Side-chain substitutions in a minibinder against a putative Niveibacterium acetyltransferase

The target, a putative acetyltransferase from Niveibacterium: MNQATMPTAPQLELVAAGPDDVERIEALMQFYNYDLSETCEVRFSEAGSYAIRPKRDYLAQPGTSAYLMRVDGELAGFAIVDAECEHADSDFNLGYFFIARRFRGRGHGSAAVRQLFRLHRGNWEIYHLAANHAAGAFWQRVLAACAVDRLESSARTIHGEACVLFRFKV

The starting minibinder, 71 residues long: MTRAEKFLETLVEYFRKKGNKEEEKYYEELLEKAKTMTDDEAQKLQNESMEEAKRKHPEIDQVLKSLRFYA

Predicted structure:
């Protein structure tokens, strides 16, 4: 009997990101900001890029874990779990979650979430812009499928924008 | 560290870089208060501080918007 996973199947892999990945993640954040611009004002600088605070210190913080997403070896996105929560008794916040457009709609987002939850057991927060209905539908579906414990949602103003905040236990 | 605390730290850093010692000190004091607030109080302080900062320093609005991120 072969391993539990088939080596030829296209599947999503989370790869822990380290200090050598800071520039790669910052580059991916340009595309993250492009997607965000559909529902939130994000402006180009005159240089033609979105302003992004340097992320080296953020990524080095205790309690922050960054991952590259790879599908069949190909770079497909990234996720960052941190501790910047609305509630003091929460353990994890999903700071960034981005999958490149060509890999969407294929179950990879759900696969990434399941892997994050296996790696980070505890009290979670995830929020999205209220106007981002696609993100809302995704999180409602995925969190239900993961059968997370004590799932609740609420409306909150975060960073000056109307948001939906999910709280749950994994 | 709560999101409110992180936001206030960002304002402290912004005004430090601008050399605005009065505002730097003001937001440092709010940051210390936020550490002992309830979650709801801290969130209210964060939102009020954001609106106040934008009103007093309209140029900061673009910077704050460019630093936001959502899942």
């Amino acid at each position: 009997m072969n391993q539990a996973t088939m080596p030829t199947a296209p599947q999503l892999e989370l790869v822990a990101a380290g200090p050598d990945d800071v520039e790669r993640i910052e580059a991916l954040m340009q595309f993250y900001n492009y997607d965000l611009s559909e529902t939130c004002e994000v402006r180009f600088s005159e240089a033609g890029s979105y302003a992004i605070r340097p992320k080296r210190d953020y990524l080095a913080q205790p309690g922050t874990s960054a991952y590259l997403m790879r599908v069949d070896g190909e770079l497909a996105g990234f996720a960052i779990v941190d501790a910047e929560c609305e509630h003091a008794d929460s353990d994890f916040n999903l700071g960034y979650f981005f999958i490149a457009r060509r890999f969407r709609g294929r179950g990879h987002g759900s696969a990434a979430v399941r892997q994050l939850f296996r790696l980070h057991r505890g009290n979670w927060e995830i929020y999205h812009l209220a106007a981002n209905h696609a993100a809302g539908a995704f999180w409602q579906r995925v969190l239900a499928a993961c059968a997370v414990d004590r799932l609740e949602s609420s409306a909150r103003t975060i960073h000056g924008e109307a948001c939906v905040l999910f709280r749950f236990k994994v | 560290m709560t999101r409110a605390e992180k936001f206030l730290e960002t304002l402290v850093e912004y005004f430090r870089k601008k050399g605005n010692k009065e505002e730097e000190k003001y937001y440092e004091e709010l940051l210390e208060k936020a550490k002992t607030m309830t979650d709801d109080e801290a969130q209210k302080l964060q939102n009020e501080s954001m609106e106040e900062a934008k009103r007093k320093h309209p140029e900061i609005d673009q910077v704050l918007k460019s630093l936001r991120f959502y899942a």

In the starting model, the binder's first helix met the target's acidic loop around Glu84 and Glu86, while its third helix lay against target His87, Thr157 and His159. Its fourth helix led into a tail, residues 68 to 71, that reached target Tyr32, Tyr96, Tyr127 and Trp139. All structures here, like all gains, losses and neutral effects, are computational estimates rather than measurements.

Each trial altered the current lead, the best design up to that point. Substituted residues belong to the binder, and the partners they touch belong to the target.

The first trial made Met50Tyr in the third helix, where methionine rested on His159. Once this substitution was made, the predicted interaction was strengthened, and the variant became the current lead. Tyrosine covered both His159 and Gly160 and hydrogen-bonded to the His159 backbone, suggesting that a broad ring with a polar tip suits this loop.

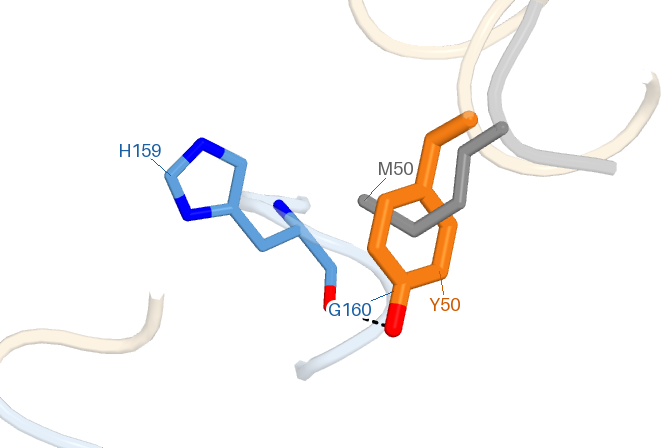
Met50Tyr beside His159 and Gly160, with the old side chain gray, the new one orange and target residues blue. Dashes in these pictures mark polar contacts in a single prediction; the discussion ignores those that don't recur across predictions.

Tyr50Asn exchanged that ring on His159 and Gly160 for a small amide. In this variant, modelled recognition of the target was poorer, so tyrosine stayed. Asparagine still bonded to the His159 backbone but lost the packing, which implies that the hydrogen bond alone was not enough.

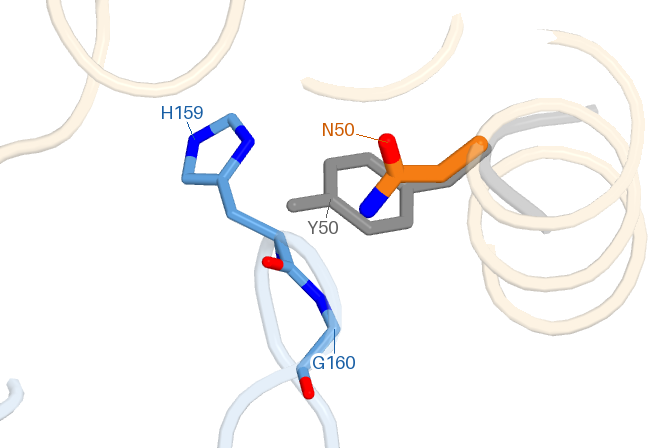
Tyr50Asn with target His159 and Gly160.

Lys65Gln changed a fourth-helix residue that leaned on Glu41. The binder bearing it was predicted to outperform the current lead and replaced it. Glutamine settled against Val42 and Arg43 and hydrogen-bonded to the Arg43 backbone. A neutral amide may approach that arginine more easily than a positive lysine can.

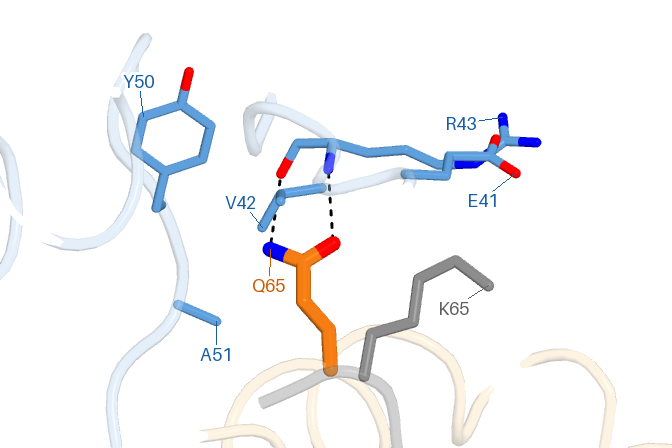
Lys65Gln with target Glu41, Val42, Arg43 and Ala51.

Tyr50Asn was then tried alongside binder Gln65, again replacing the ring on His159 and Gly160. With this change, the computed interaction was undermined, and tyrosine was retained. Asparagine only grazed those two residues, again suggesting a need for a larger side chain.

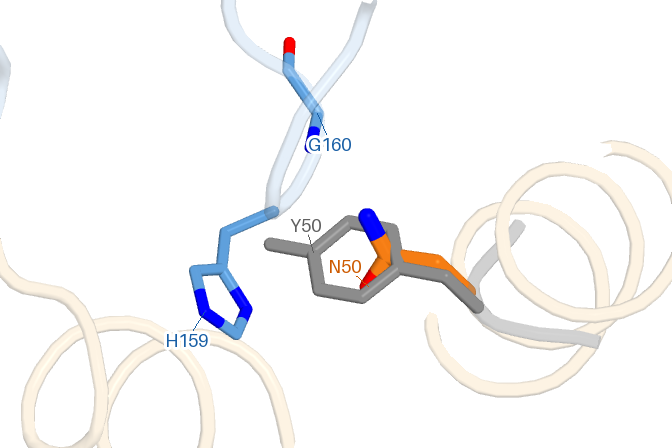
Tyr50Asn in the Gln65 binder, with target His159 and Gly160.

Ala42Arg altered a third-helix position that had no consistent contact with the target. Predicted recognition was better in this variant, and it was carried forward. The arginine merely brushed Ala88, so the contacts do not explain the gain.

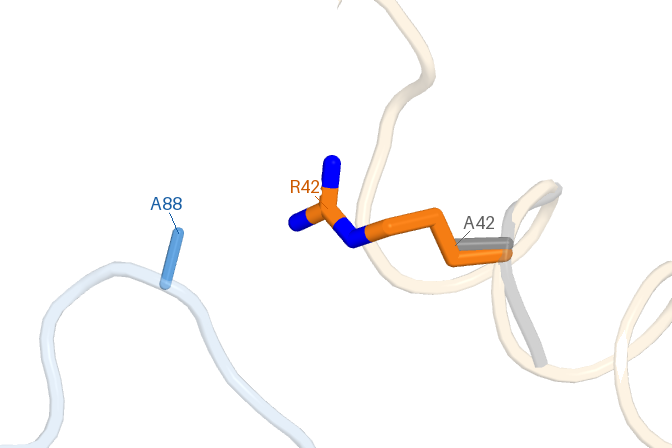
Ala42Arg with target Ala88.

Arg3Pro replaced a first-helix residue that formed a salt bridge with Glu86, hydrogen-bonded to Asn93 and the backbones of Glu84 and Cys85, and touched Tyr127 and His159. This binder fell far below the current lead in the predictions and was dropped. Proline lay against Cys85 and Glu86 and gained a backbone bond to His159, but lost all the earlier polar links. It has no backbone NH to donate, which probably compounded the loss of the arginine side chain.

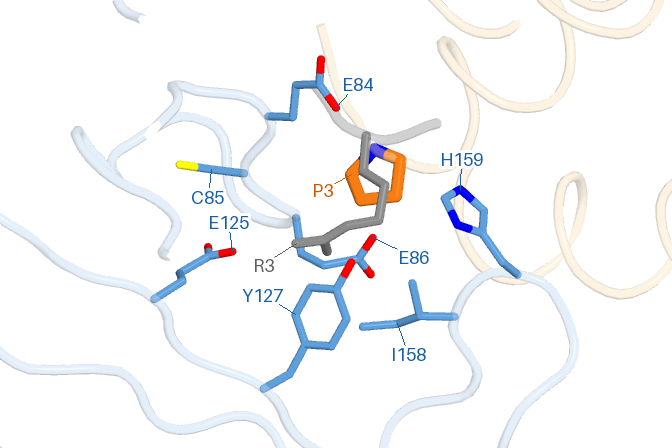
Arg3Pro with target Glu84, Cys85, Glu86 and His159.

Arg3Asp reversed the charge of the residue paired with Glu86. Once it was made, the modelled interaction weakened, so arginine remained. Aspartate kept the backbone bond to Cys85 and bonded to His159, but its negative charge was probably repelled by Glu84 and Glu86.

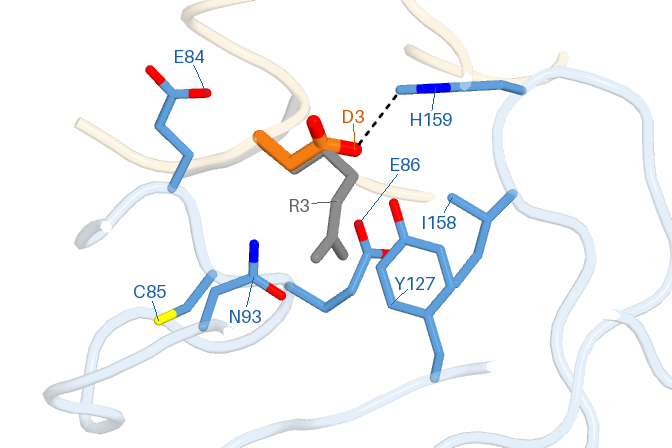
Arg3Asp with target Glu84, Cys85, Glu86 and His159.

Ala71Val enlarged the terminal residue, which touched Trp139 and shared a backbone hydrogen bond with Tyr127. Computed recognition was essentially unchanged, and valine was not adopted. It contacted Leu94, Tyr96, Phe97 and Trp139 but lacked the Tyr127 bond, so gain and loss may have cancelled.

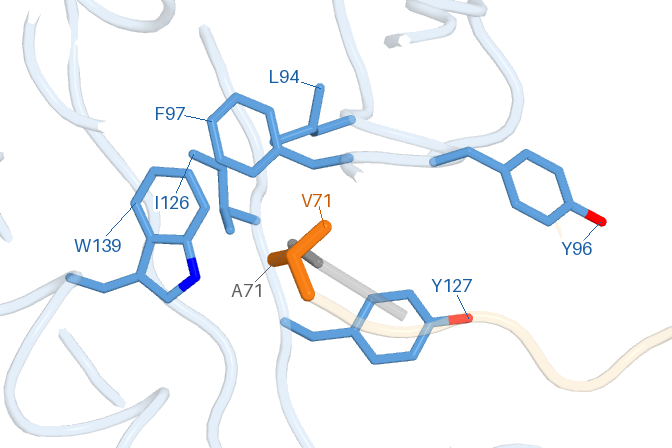
Ala71Val with target Leu94, Tyr96, Phe97, Tyr127 and Trp139.

Thr2Asn changed the residue just before the first helix, which rested on Ala88. The variant was predicted to perform like the current lead and was not kept. Asparagine made only glancing contact with Ala83, Glu84 and Cys85, suggesting that this side chain contributes little.

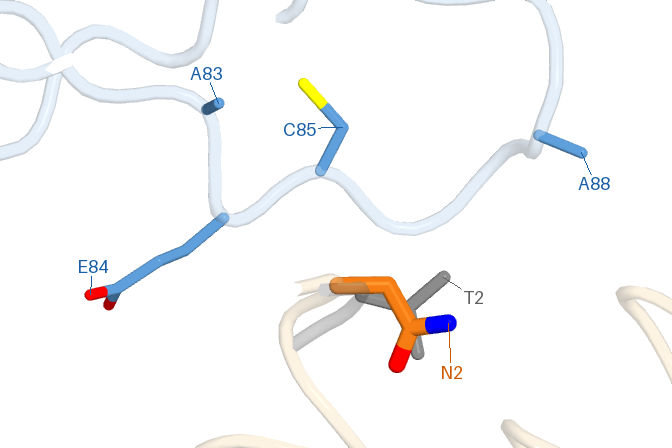
Thr2Asn with target Ala83, Glu84, Cys85 and Ala88.

Arg3Val put a branched hydrocarbon in place of the arginine that bonded to Glu86 and Asn93. With valine there, the predicted interaction was undermined, and the current lead stood. The Cys85 backbone bond survived, with packing against Cys85 and Glu86, but nonpolar contact apparently could not replace the side chain's polar bonds.

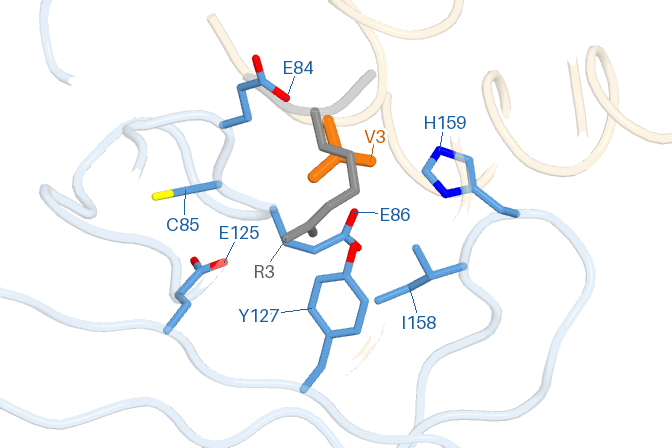
Arg3Val with target Glu84, Cys85 and Glu86.

Phe69Trp enlarged a tail residue that lay on Gly95 and Tyr96 and bonded through its backbone to Tyr127. Modelled recognition was intact but no better, so phenylalanine stayed. Tryptophan added a hydrogen bond to the Gly95 backbone and packing against Tyr127 and His159, a reminder that extra contacts need not improve a design.

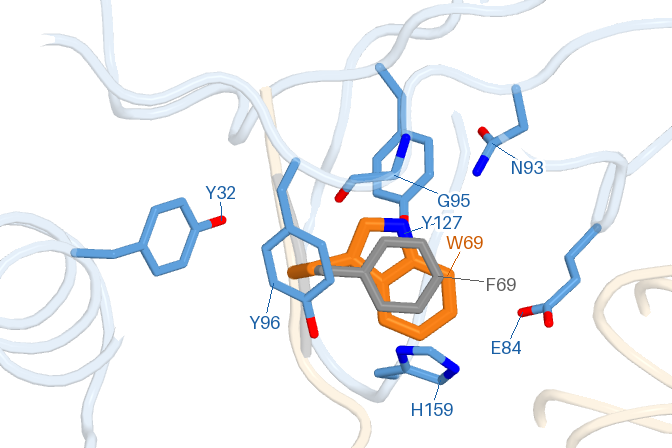
Phe69Trp with target Gly95, Tyr96, Tyr127 and His159.

Gln65His+Arg68Glu changed two positions together. The glutamine had contacted Val42 and Arg43, while the tail arginine touched Cys40, bonded to the Glu41 backbone and formed a salt bridge with Glu161. The binder bearing both underperformed the current lead in the predictions and was set aside. Neither new residue held a lasting contact. Glutamate was plausibly repelled by Glu41 and Glu161, although the effects of the two substitutions cannot be separated.

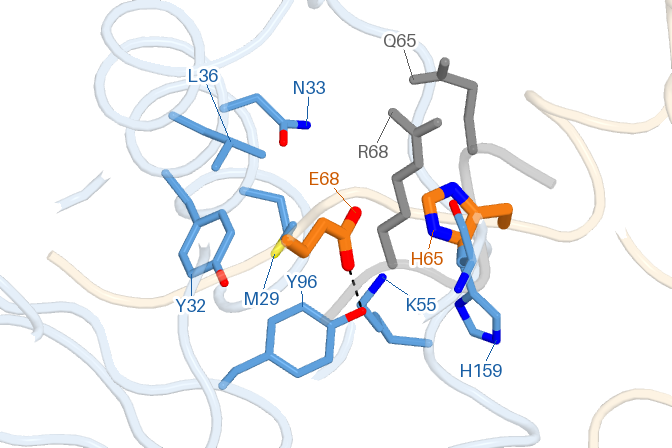
Gln65His+Arg68Glu, with the old binder laid onto the new pose and target residues including Tyr32, Leu36, Lys55 and His159.

Phe69Lys+Ala71Asn replaced the ring on Gly95 and Tyr96 and the methyl group against Trp139. Once both were made, the computed interaction was strengthened, and the pair entered the current lead. Lysine preserved the old contacts and added salt bridges to Asp82 and Glu84 and a hydrogen bond to Tyr58, though it came near the positive Arg53. Asparagine bonded to Tyr32 and the backbones of Leu94, Gly95 and Phe97, while its own backbone bonded to Tyr127 and Trp139. Both seemed to satisfy polar groups around this aromatic site, but neither can be credited alone.

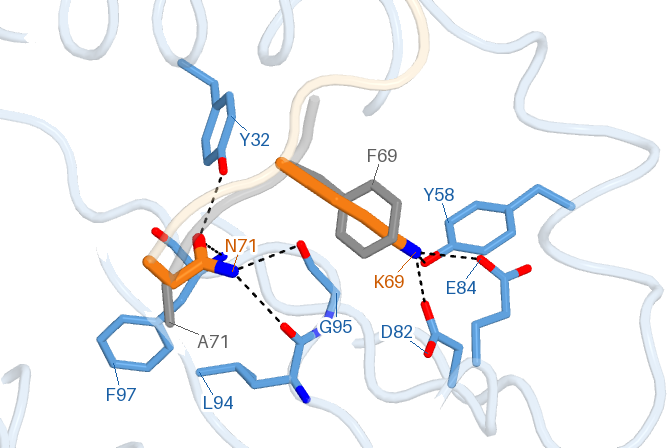
Phe69Lys+Ala71Asn with target Tyr32, Tyr58, Asp82, Glu84, Leu94, Gly95 and Phe97.

Asn47Lys placed a charge on a third-helix residue touching Thr157. In this variant, predicted recognition was poorer, so asparagine was kept. Lysine touched the same threonine, and the contacts offer no clear reason for the decline.

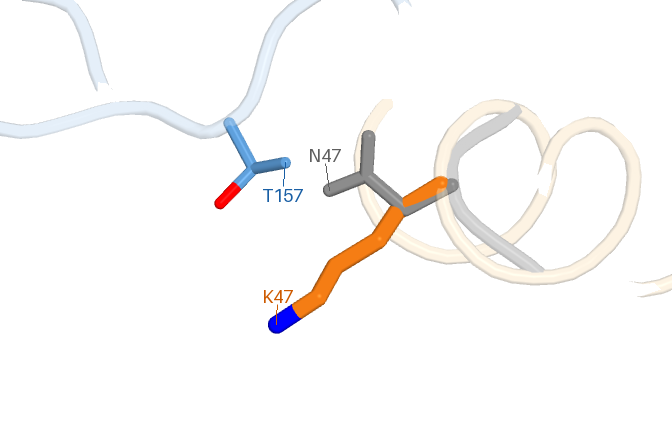
Asn47Lys with target Thr157.

Asn71Met swapped the amide bonded to Tyr32, Leu94, Gly95 and Phe97 for a longer, nonpolar side chain. This binder was predicted to underperform the current lead and was discarded. Methionine lay against Leu94, Phe97, His128 and Trp139 and made a backbone bond to Asn132, which apparently did not compensate for the lost hydrogen-bond network.

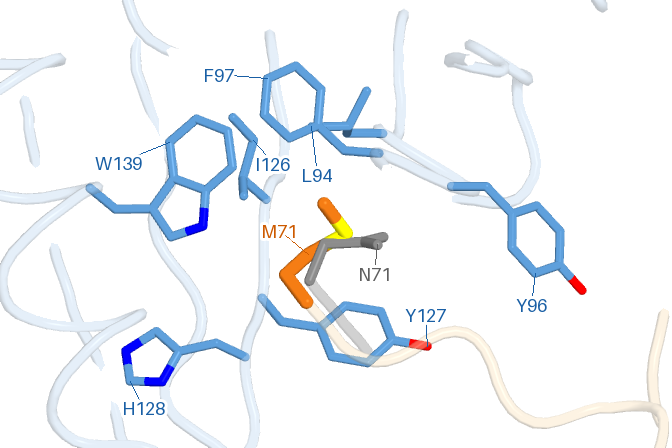
Asn71Met with target Leu94, Phe97, His128 and Trp139.

Arg3Asn shortened a residue that by then paired with Glu86, touched Tyr127 and Ile158, and bonded to the Cys85 backbone. After this substitution, the modelled interaction was preserved, and the current lead was left unchanged. Asparagine kept the Cys85 bond and hydrogen-bonded to Glu86. A neutral donor may therefore suffice here, although proline, aspartate and valine were tested in an earlier lead.

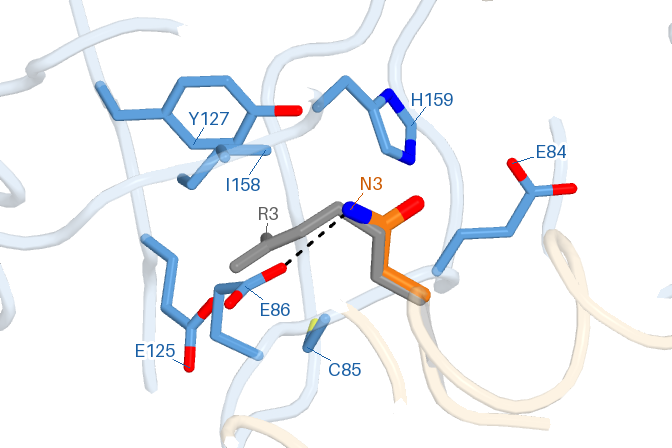
Arg3Asn with target Cys85, Glu86, Tyr127 and Ile158.

Ser66Gly removed a fourth-helix side chain that touched Ala51 and Ile52. Computed recognition remained about the same, and serine stayed. Glycine traded those contacts for a backbone hydrogen bond with Arg53, perhaps an even exchange.

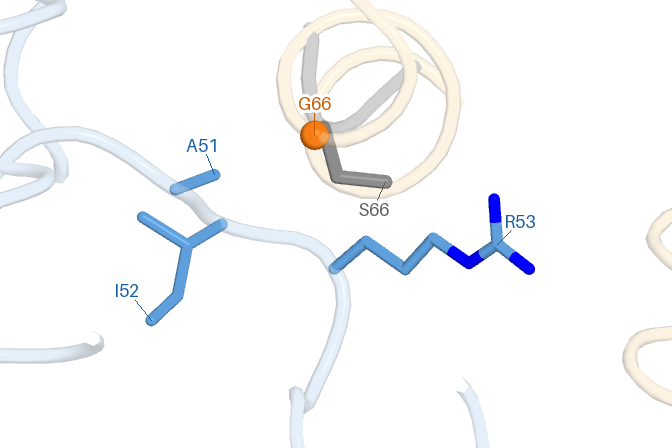
Ser66Gly with target Ala51, Ile52 and Arg53.

The best design overall carried Ala42Arg+Met50Tyr+Lys65Gln+Phe69Lys+Ala71Asn. It ranked far above the starting binder in the predictions, and its interface was modelled with confidence.

Its sequence: MTRAEKFLETLVEYFRKKGNKEEEKYYEELLEKAKTMTDDERQKLQNESYEEAKRKHPEIDQVLQSLRKYN

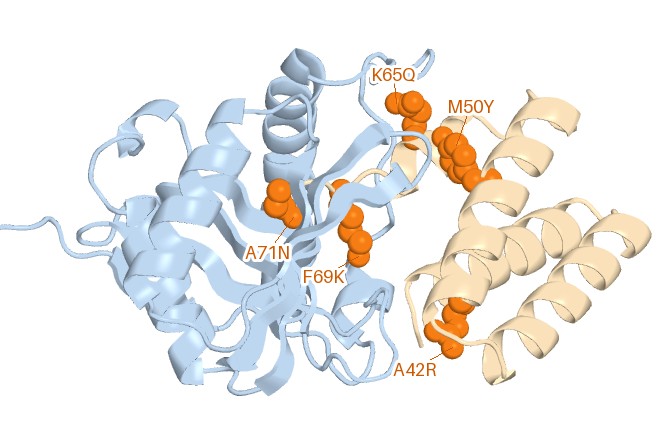
The whole final complex, with the target pale blue, the binder pale orange and side chains that differ from the start as orange spheres.

Against this target, the predictions favor a binder anchored by its tail. They favor lysine at 69, reaching target Asp82 and Glu84, together with asparagine at 71, bonding to the backbone of the target strand from Leu94 to Phe97. Binder Arg68 supplied a salt bridge to target Glu161 and binder Tyr70 packed extensively, though the former was never changed alone and the latter never changed at all. Elsewhere on the binder, the predictions favor tyrosine at 50 over target His159 and Gly160, glutamine at 65 for the target Arg43 backbone, and a hydrogen-bond donor at 3 for target Glu86. They also prefer arginine at 42 and asparagine over lysine at 47, for reasons the contacts leave open. They argue most strongly against proline at 3, and also against aspartate or valine there, a short amide at 50, methionine in place of asparagine at 71, and histidine at 65 combined with glutamate at 68.